# Side-chain changes in a minibinder against a Flavobacteriales ACB domain-containing protein

Target, an ACB domain-containing protein or one domain of it: MLNTLDIQFKEAYEKASSIKEKLPPDTMLRLYSYYKQAVKGDMFALNENDNDNLRNSFKFNAWIQLRGMNENQAKQEYINLVNSIIK

Starting minibinder, 82 residues: DDDDEDEGGNTPAGALERFWRRFDRLLRRLQRAVDRAIDRAEARGLSPAQIRRIIARIVARAQRELARIFQRAKRELVRAQQ

Predicted structure:
């Protein structure tokens, strides 16, 4: 079952997929990066679970310092950015 | 290796795909480097503070690589939008 955030994210993705106008390069990179982080948020096991707390903490902090976001943060940023482009 | 995708992609979509592929590869290298550093540090009995300093150096290198990947992607996008 999709929650409200997931529904809004899917709607934003469909809106963004129809954009054919030129966007500034920084905007395109932000949009793409947020999208990829939203769908690949745990792509190398950065979940904060209890099994390997110390190792996961170091890996999560390293990922965040590399300008990563967790899945929900990325979904929200993607939605916000798409809505700012398409009124 | 990175260059084999330049052949077909002077489009915004191509530039974005190459950006993500390079970023994803960097993330995977970061993950492996951090895992190996922790394995070695645990085998040596190092403290969490010592491990954090080791990880910080690995992250700093990754941040420099990401900056280069980001700038390359911006140049490719500017070119593709002309």

The site was largely helical. On the target, Pro25, Met28, Leu29 and Tyr32 formed a nonpolar patch beside the acidic Asp26, while Phe58, Ala62, Trp63 and Leu66 formed another, bordered by the basic Arg55, Lys59 and Arg67. The binder covered both with two helices.

All structures and binding outcomes came from a model's predictions of each interface, not from measurement. Each candidate was made from and compared with the parent, the best design so far, and its changes were kept only where stated.

## 1. Q31M

The Q31M candidate was predicted to bind better and became the parent. In the binder's first helix, Gln31 had rested against target Phe44 and Lys59. Methionine kept those contacts and also reached target Ala62 and Trp63, suggesting that a flexible, nonpolar chain suited this surface better than an amide.

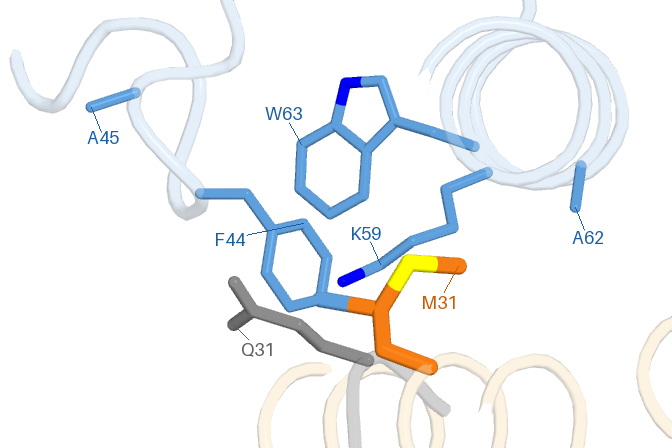
Q31M, with the old side chain gray, the new one orange, and target Phe44, Lys59, Ala62 and Trp63 blue. Throughout, dashed lines are the polar contacts of just the one model drawn; the discussion ignores those that don't recur across predictions.

## 2. F19I+I51Q

Predicted binding was far weaker with F19I+I51Q. Binder Phe19 had covered target Leu29, and Ile51, in the second helix, had met target Phe58. The candidate could not be placed reliably, so poorer hydrophobic packing at these patches remained an inference.

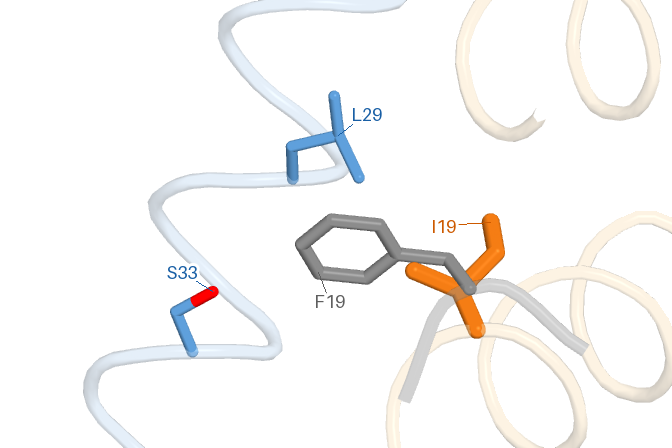
F19I beside target Leu29 and Ser33.

## 3. F23I+V59A

F23I+V59A was predicted to bind worse. Binder Phe23 had lain against target Arg67, whereas isoleucine found no consistent partner. Binder Ala59 retained valine's contacts with target Ala62 and Gln65, but offered less surface. Either reduction in size could have been responsible.

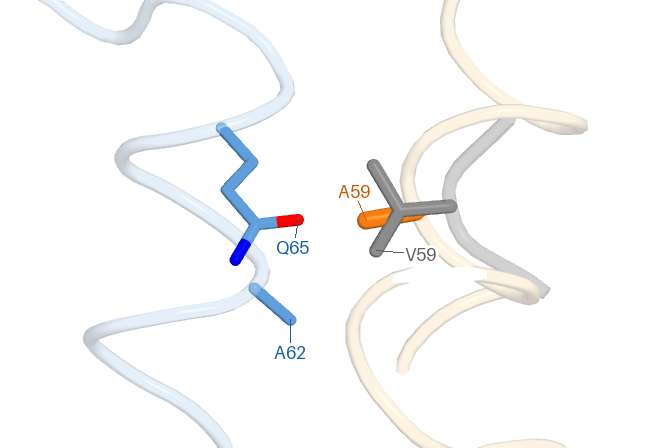
V59A with target Ala62 and Gln65.

## 4. L16F

The single change L16F made predicted binding much weaker. Leu16, in the binder's first helix, had nestled among target Met28, Leu29 and Tyr32. No dependable complex emerged with phenylalanine, whose rigid ring may have been too large for the space.

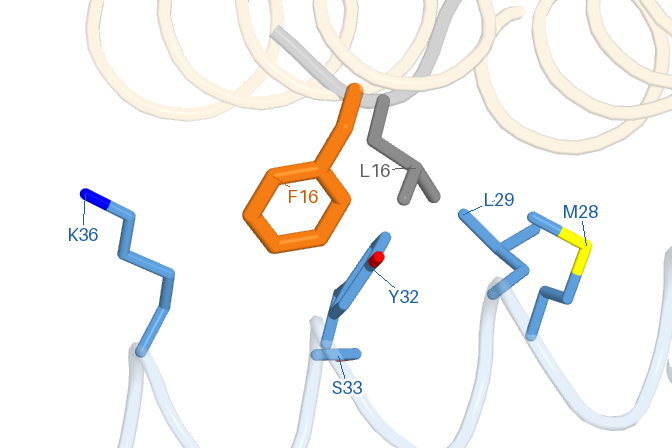
L16F among target Met28, Leu29 and Tyr32.

## 5. D35L

With D35L, the candidate was predicted to bind worse. Binder Asp35 had formed salt bridges with target Arg55 and Lys59, plus a backbone hydrogen bond to that arginine. Leucine kept only the packing against Lys59, which pointed to the value of a negative charge here.

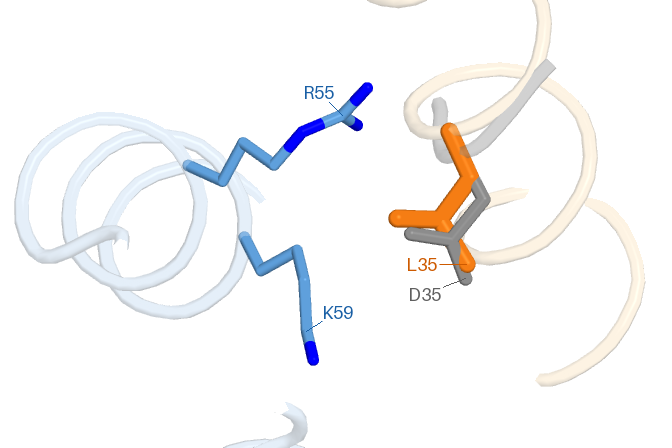
D35L facing target Arg55 and Lys59.

## 6. L30W+M31Y

L30W+M31Y weakened predicted binding. Binder Trp30 touched target Ala62 and Leu66, as leucine had. Binder Tyr31 lay against target Met43 and Phe44, giving up methionine's contacts with Lys59, Ala62 and Trp63. That shift was a plausible cause, though the changes were not separated.

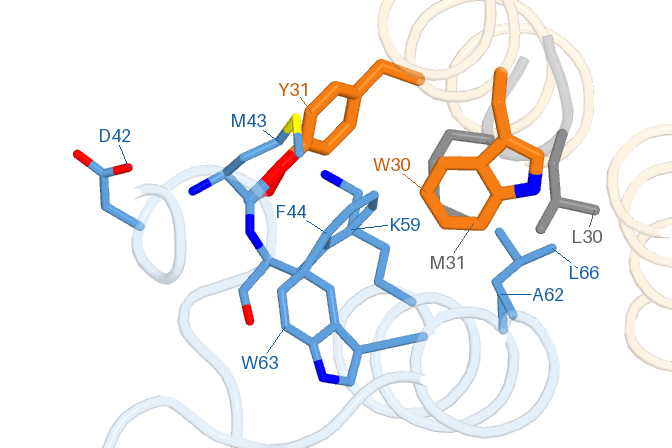
L30W+M31Y with target Met43, Phe44, Ala62, Trp63 and Leu66.

## 7. L26K+V34Y

The L26K+V34Y candidate was predicted to bind far worse. Binder Leu26 had contacted target Leu66, while binder Val34 had only grazed target Lys59 and Ala62. The new arrangement was uncertain, but either a charge beside nonpolar surface or a bulky ring could have disrupted the fit.

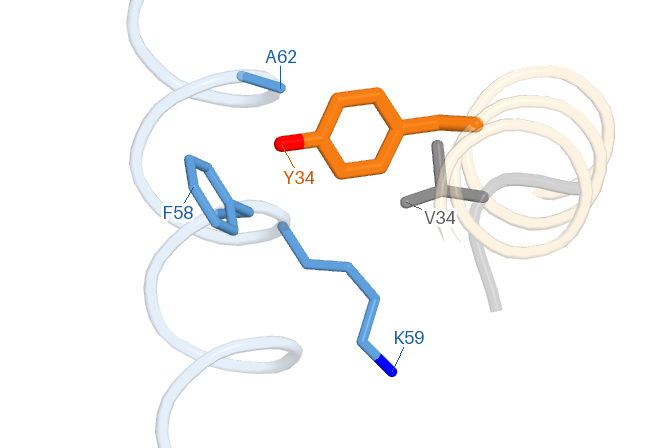
V34Y near target Phe58, Lys59 and Ala62.

## 8. D35Y+P48F

D35Y+P48F gave much weaker predicted binding. Tyrosine removed the carboxylate that paired with target Arg55 and Lys59, and phenylalanine replaced a second-helix proline that touched target Leu54. The lost charge probably contributed, as with D35L, although no trustworthy structure was available.

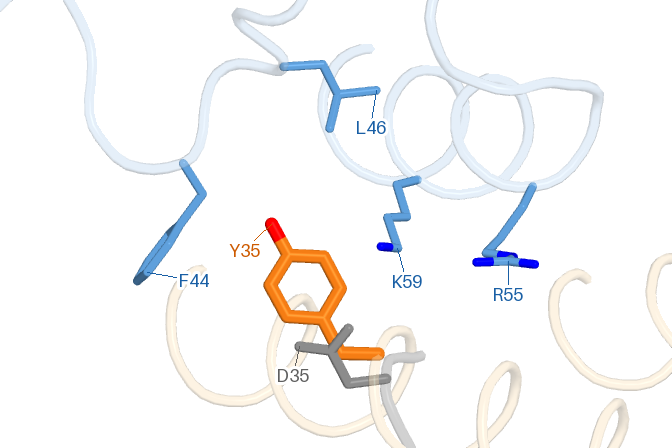
D35Y with target Phe44, Leu46, Arg55 and Lys59.

## 9. I51L+V78F

Predicted binding was essentially unchanged by I51L+V78F, and the parent was retained. Binder Leu51 met target Phe58 as isoleucine had, and binder Phe78, like valine, merely brushed target Pro25. A conservative swap and a peripheral one appeared to be tolerated together.

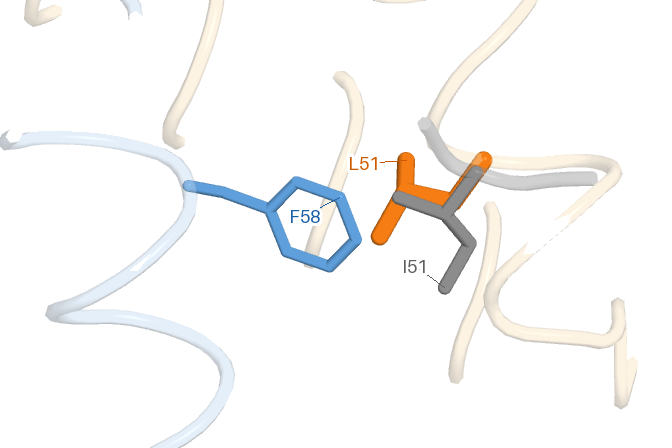
I51L beside target Phe58.

## 10. L30F+K74L

L30F+K74L was predicted to bind worse. Binder Phe30 preserved the contacts with target Ala62 and Leu66. Binder Leu74 lay against target Pro25 and Asp26 but lacked lysine's salt bridge to the latter. This may have mattered, as may the loss of target Met28 contacts by binder Leu16 and Leu77.

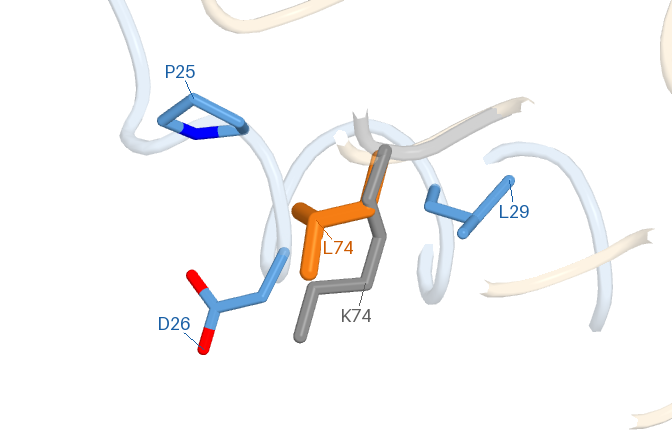
K74L with target Pro25, Asp26 and Leu29.

## 11. A73V+L77V

With A73V+L77V, predicted binding was far weaker. In the binder's second helix, Ala73 had sat against target Leu29, and Leu77 had spanned target Pro25, Met28 and Leu29. The binder's position was unresolved; crowding by the first valine and the shorter reach of the second were both possible explanations.

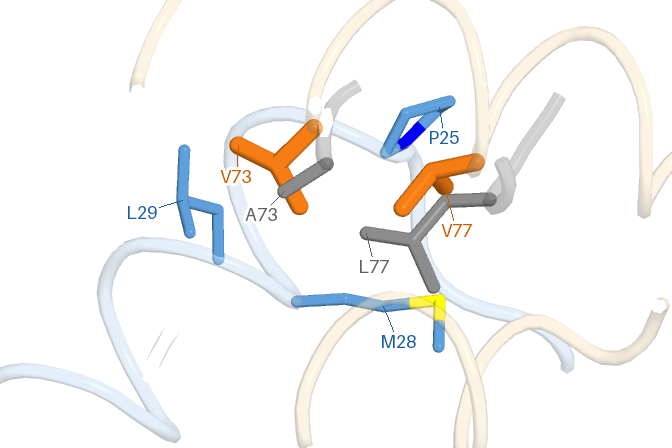
A73V+L77V opposite target Pro25, Met28 and Leu29.

## 12. L16W+K74W

L16W+K74W was predicted to bind much worse. Large indoles replaced the leucine facing target Met28, Leu29 and Tyr32 and the lysine paired with target Asp26. No reliable contacts could be assigned, but the outcome was consistent with the crowding inferred for L16F.

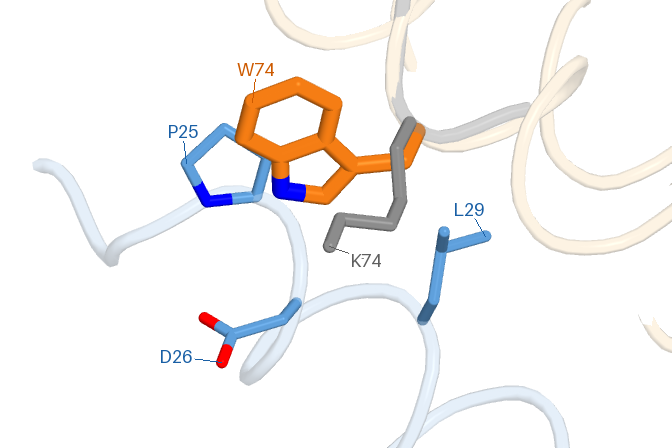
K74W near target Pro25, Asp26 and Leu29.

## 13. M31L+Q81E

Predicted binding was weaker for M31L+Q81E. Of methionine's partners, binder Leu31 kept only target Lys59. Near the binder's C-terminus, Glu81 touched target Pro25 but lost glutamine's backbone-mediated hydrogen bonds with target Lys22 and Leu23. Both losses could have contributed.

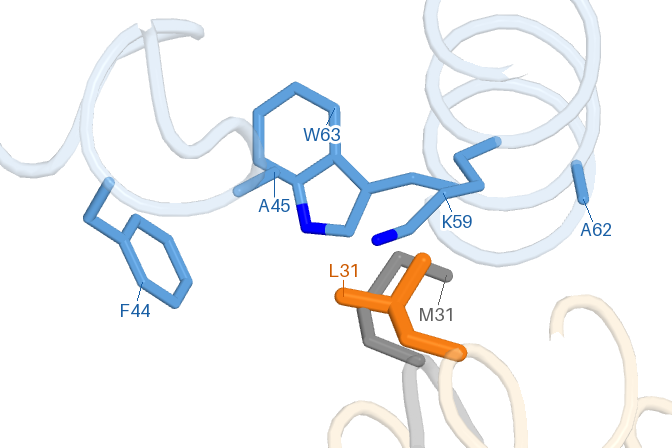
M31L with target Phe44, Lys59, Ala62 and Trp63.

## 14. Q63K+F70W

Q63K+F70W strengthened predicted binding, and both changes were carried forward. Binder Phe70 had touched target Leu29; tryptophan added packing with target Arg30 and a hydrogen bond to Asp26. Binder Lys63 rested on target Gln65, losing glutamine's hydrogen bond to that backbone and its contact with target Leu66. The indole, which combines a broad face with an NH donor, seemed the likelier contributor, but was not tested alone.

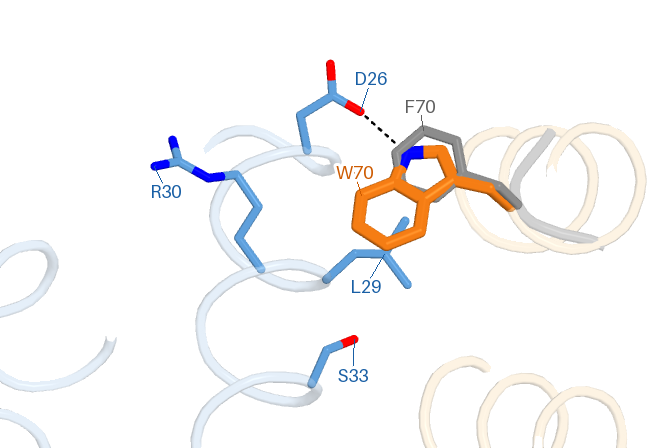
F70W among target Asp26, Leu29, Arg30 and Ser33.

## 15. W20G+L27D

The W20G+L27D candidate was predicted to bind better and replaced the parent. Binder Trp20 had contacted target Tyr32, Lys36 and Gln37, whereas glycine scarcely reached the tyrosine. Binder Asp27 exchanged leucine's contact with target Leu66 for salt bridges to Lys40 and Arg67, and binder Asp24 also paired with target Lys40. Charge complementarity may have outweighed the lost packing, or removing the indole may itself have helped.

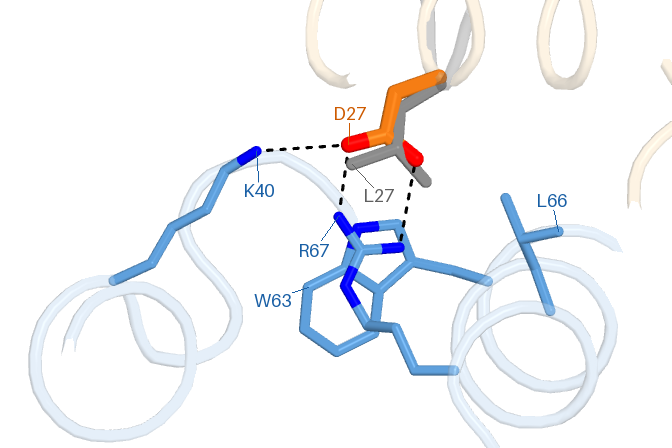
L27D with target Lys40, Trp63, Leu66 and Arg67.

## 16. M31L+A73I

M31L+A73I left predicted binding far weaker. Binder Leu31 kept target Phe44 and Lys59 but lost Trp63. Binder Ile73 still met target Leu29, while binder Leu16 no longer did, suggesting that the branched side chain disturbed nearby packing. Neither change could be blamed alone.

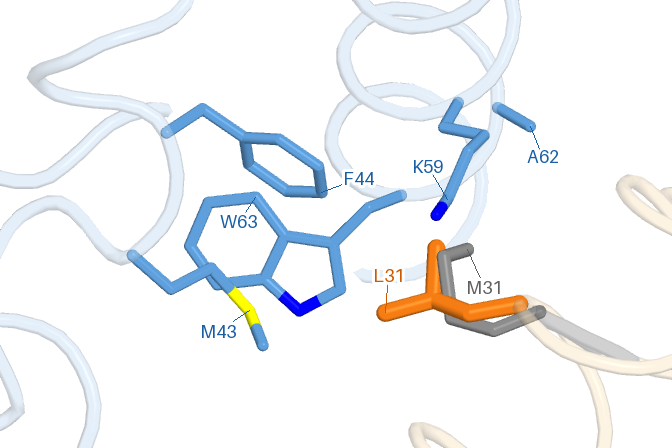
M31L beside target Phe44, Lys59, Ala62 and Trp63.

## 17. F19Y+K63R

Predicted binding was stronger with F19Y+K63R, which became the parent. Binder Tyr19 preserved phenylalanine's contacts with target Leu29 and Tyr32. Binder Arg63 kept lysine's packing against target Leu66 and added hydrogen bonds to the backbone of target Gln65 and Leu66. Guanidinium groups are well suited to backbone carbonyls, a plausible explanation, although tyrosine may also have contributed.

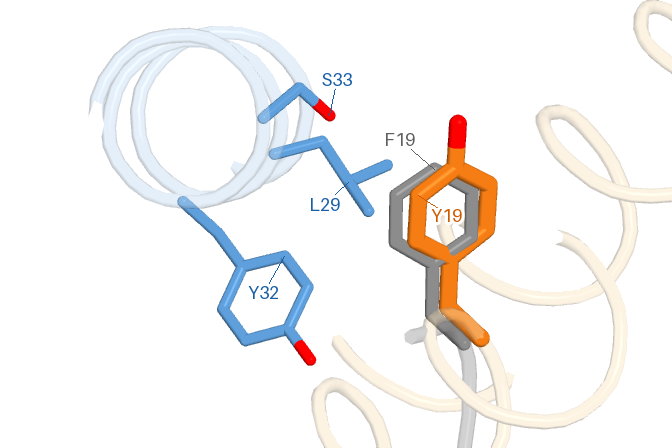
F19Y with target Leu29, Tyr32 and Ser33.

## 18. A73E

On its own, A73E was predicted to bind worse. Glutamate, like alanine, contacted target Leu29, so the local contacts did not explain the result. A larger, charged side chain probably fitted poorly against that nonpolar residue.

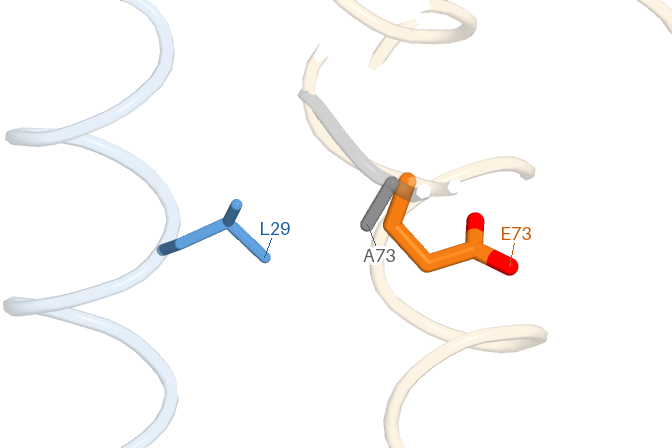
A73E facing target Leu29.

## 19. D27W+W70V

D27W+W70V was predicted to bind far worse. Binder Trp27 lay against target Trp63 and Leu66 but forfeited the salt bridge to Arg67. Binder Val70 hardly reached target Leu29 and lost the indole's interactions with Asp26 and Arg30. Binder Met31 also lost target Ala62 and Trp63, so the cost was probably shared.

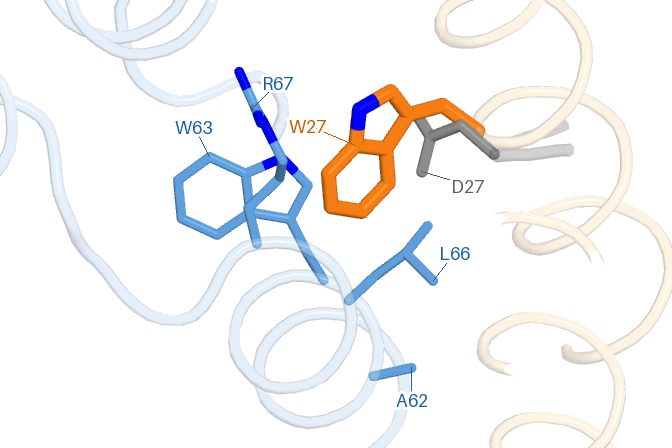
D27W among target Ala62, Trp63, Leu66 and Arg67.

## The resulting design and its interface

Candidate 17 was the best design and was predicted to bind far better than the start, from which it differed by F19Y+W20G+L27D+Q31M+Q63R+F70W.

Its sequence: DDDDEDEGGNTPAGALERYGRRFDRLDRRLMRAVDRAIDRAEARGLSPAQIRRIIARIVARARRELARIWQRAKRELVRAQQ

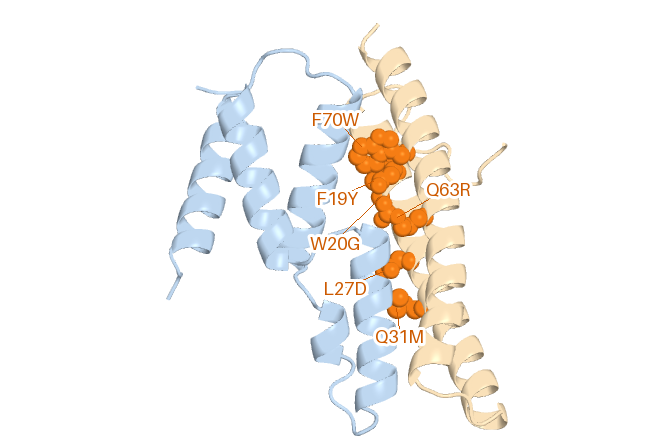
The whole complex, with the target pale blue, the binder pale orange and side chains that differ from the start as orange spheres.

Around target Leu29, the predictions favored closely sized binder side chains: leucine at 16 and 77, alanine at 73, an aromatic ring at 19 and tryptophan at 70. Against target Ala62 and Trp63, they favored methionine at binder position 31, flanked by leucine at 30 and valine at 34.

At the edges, they favored complementary polar groups: binder Asp35 for target Arg55 and Lys59, binder Asp27 for target Arg67, binder Lys74 for target Asp26, and binder Arg63 and Gln81 for the target backbone. Only positions 16, 31, 35 and 73 were changed singly, so the other preferences were less certain. The predictions argued most clearly against enlarging the binder side chains at 16 or 73 and against removing the negative charge at 35.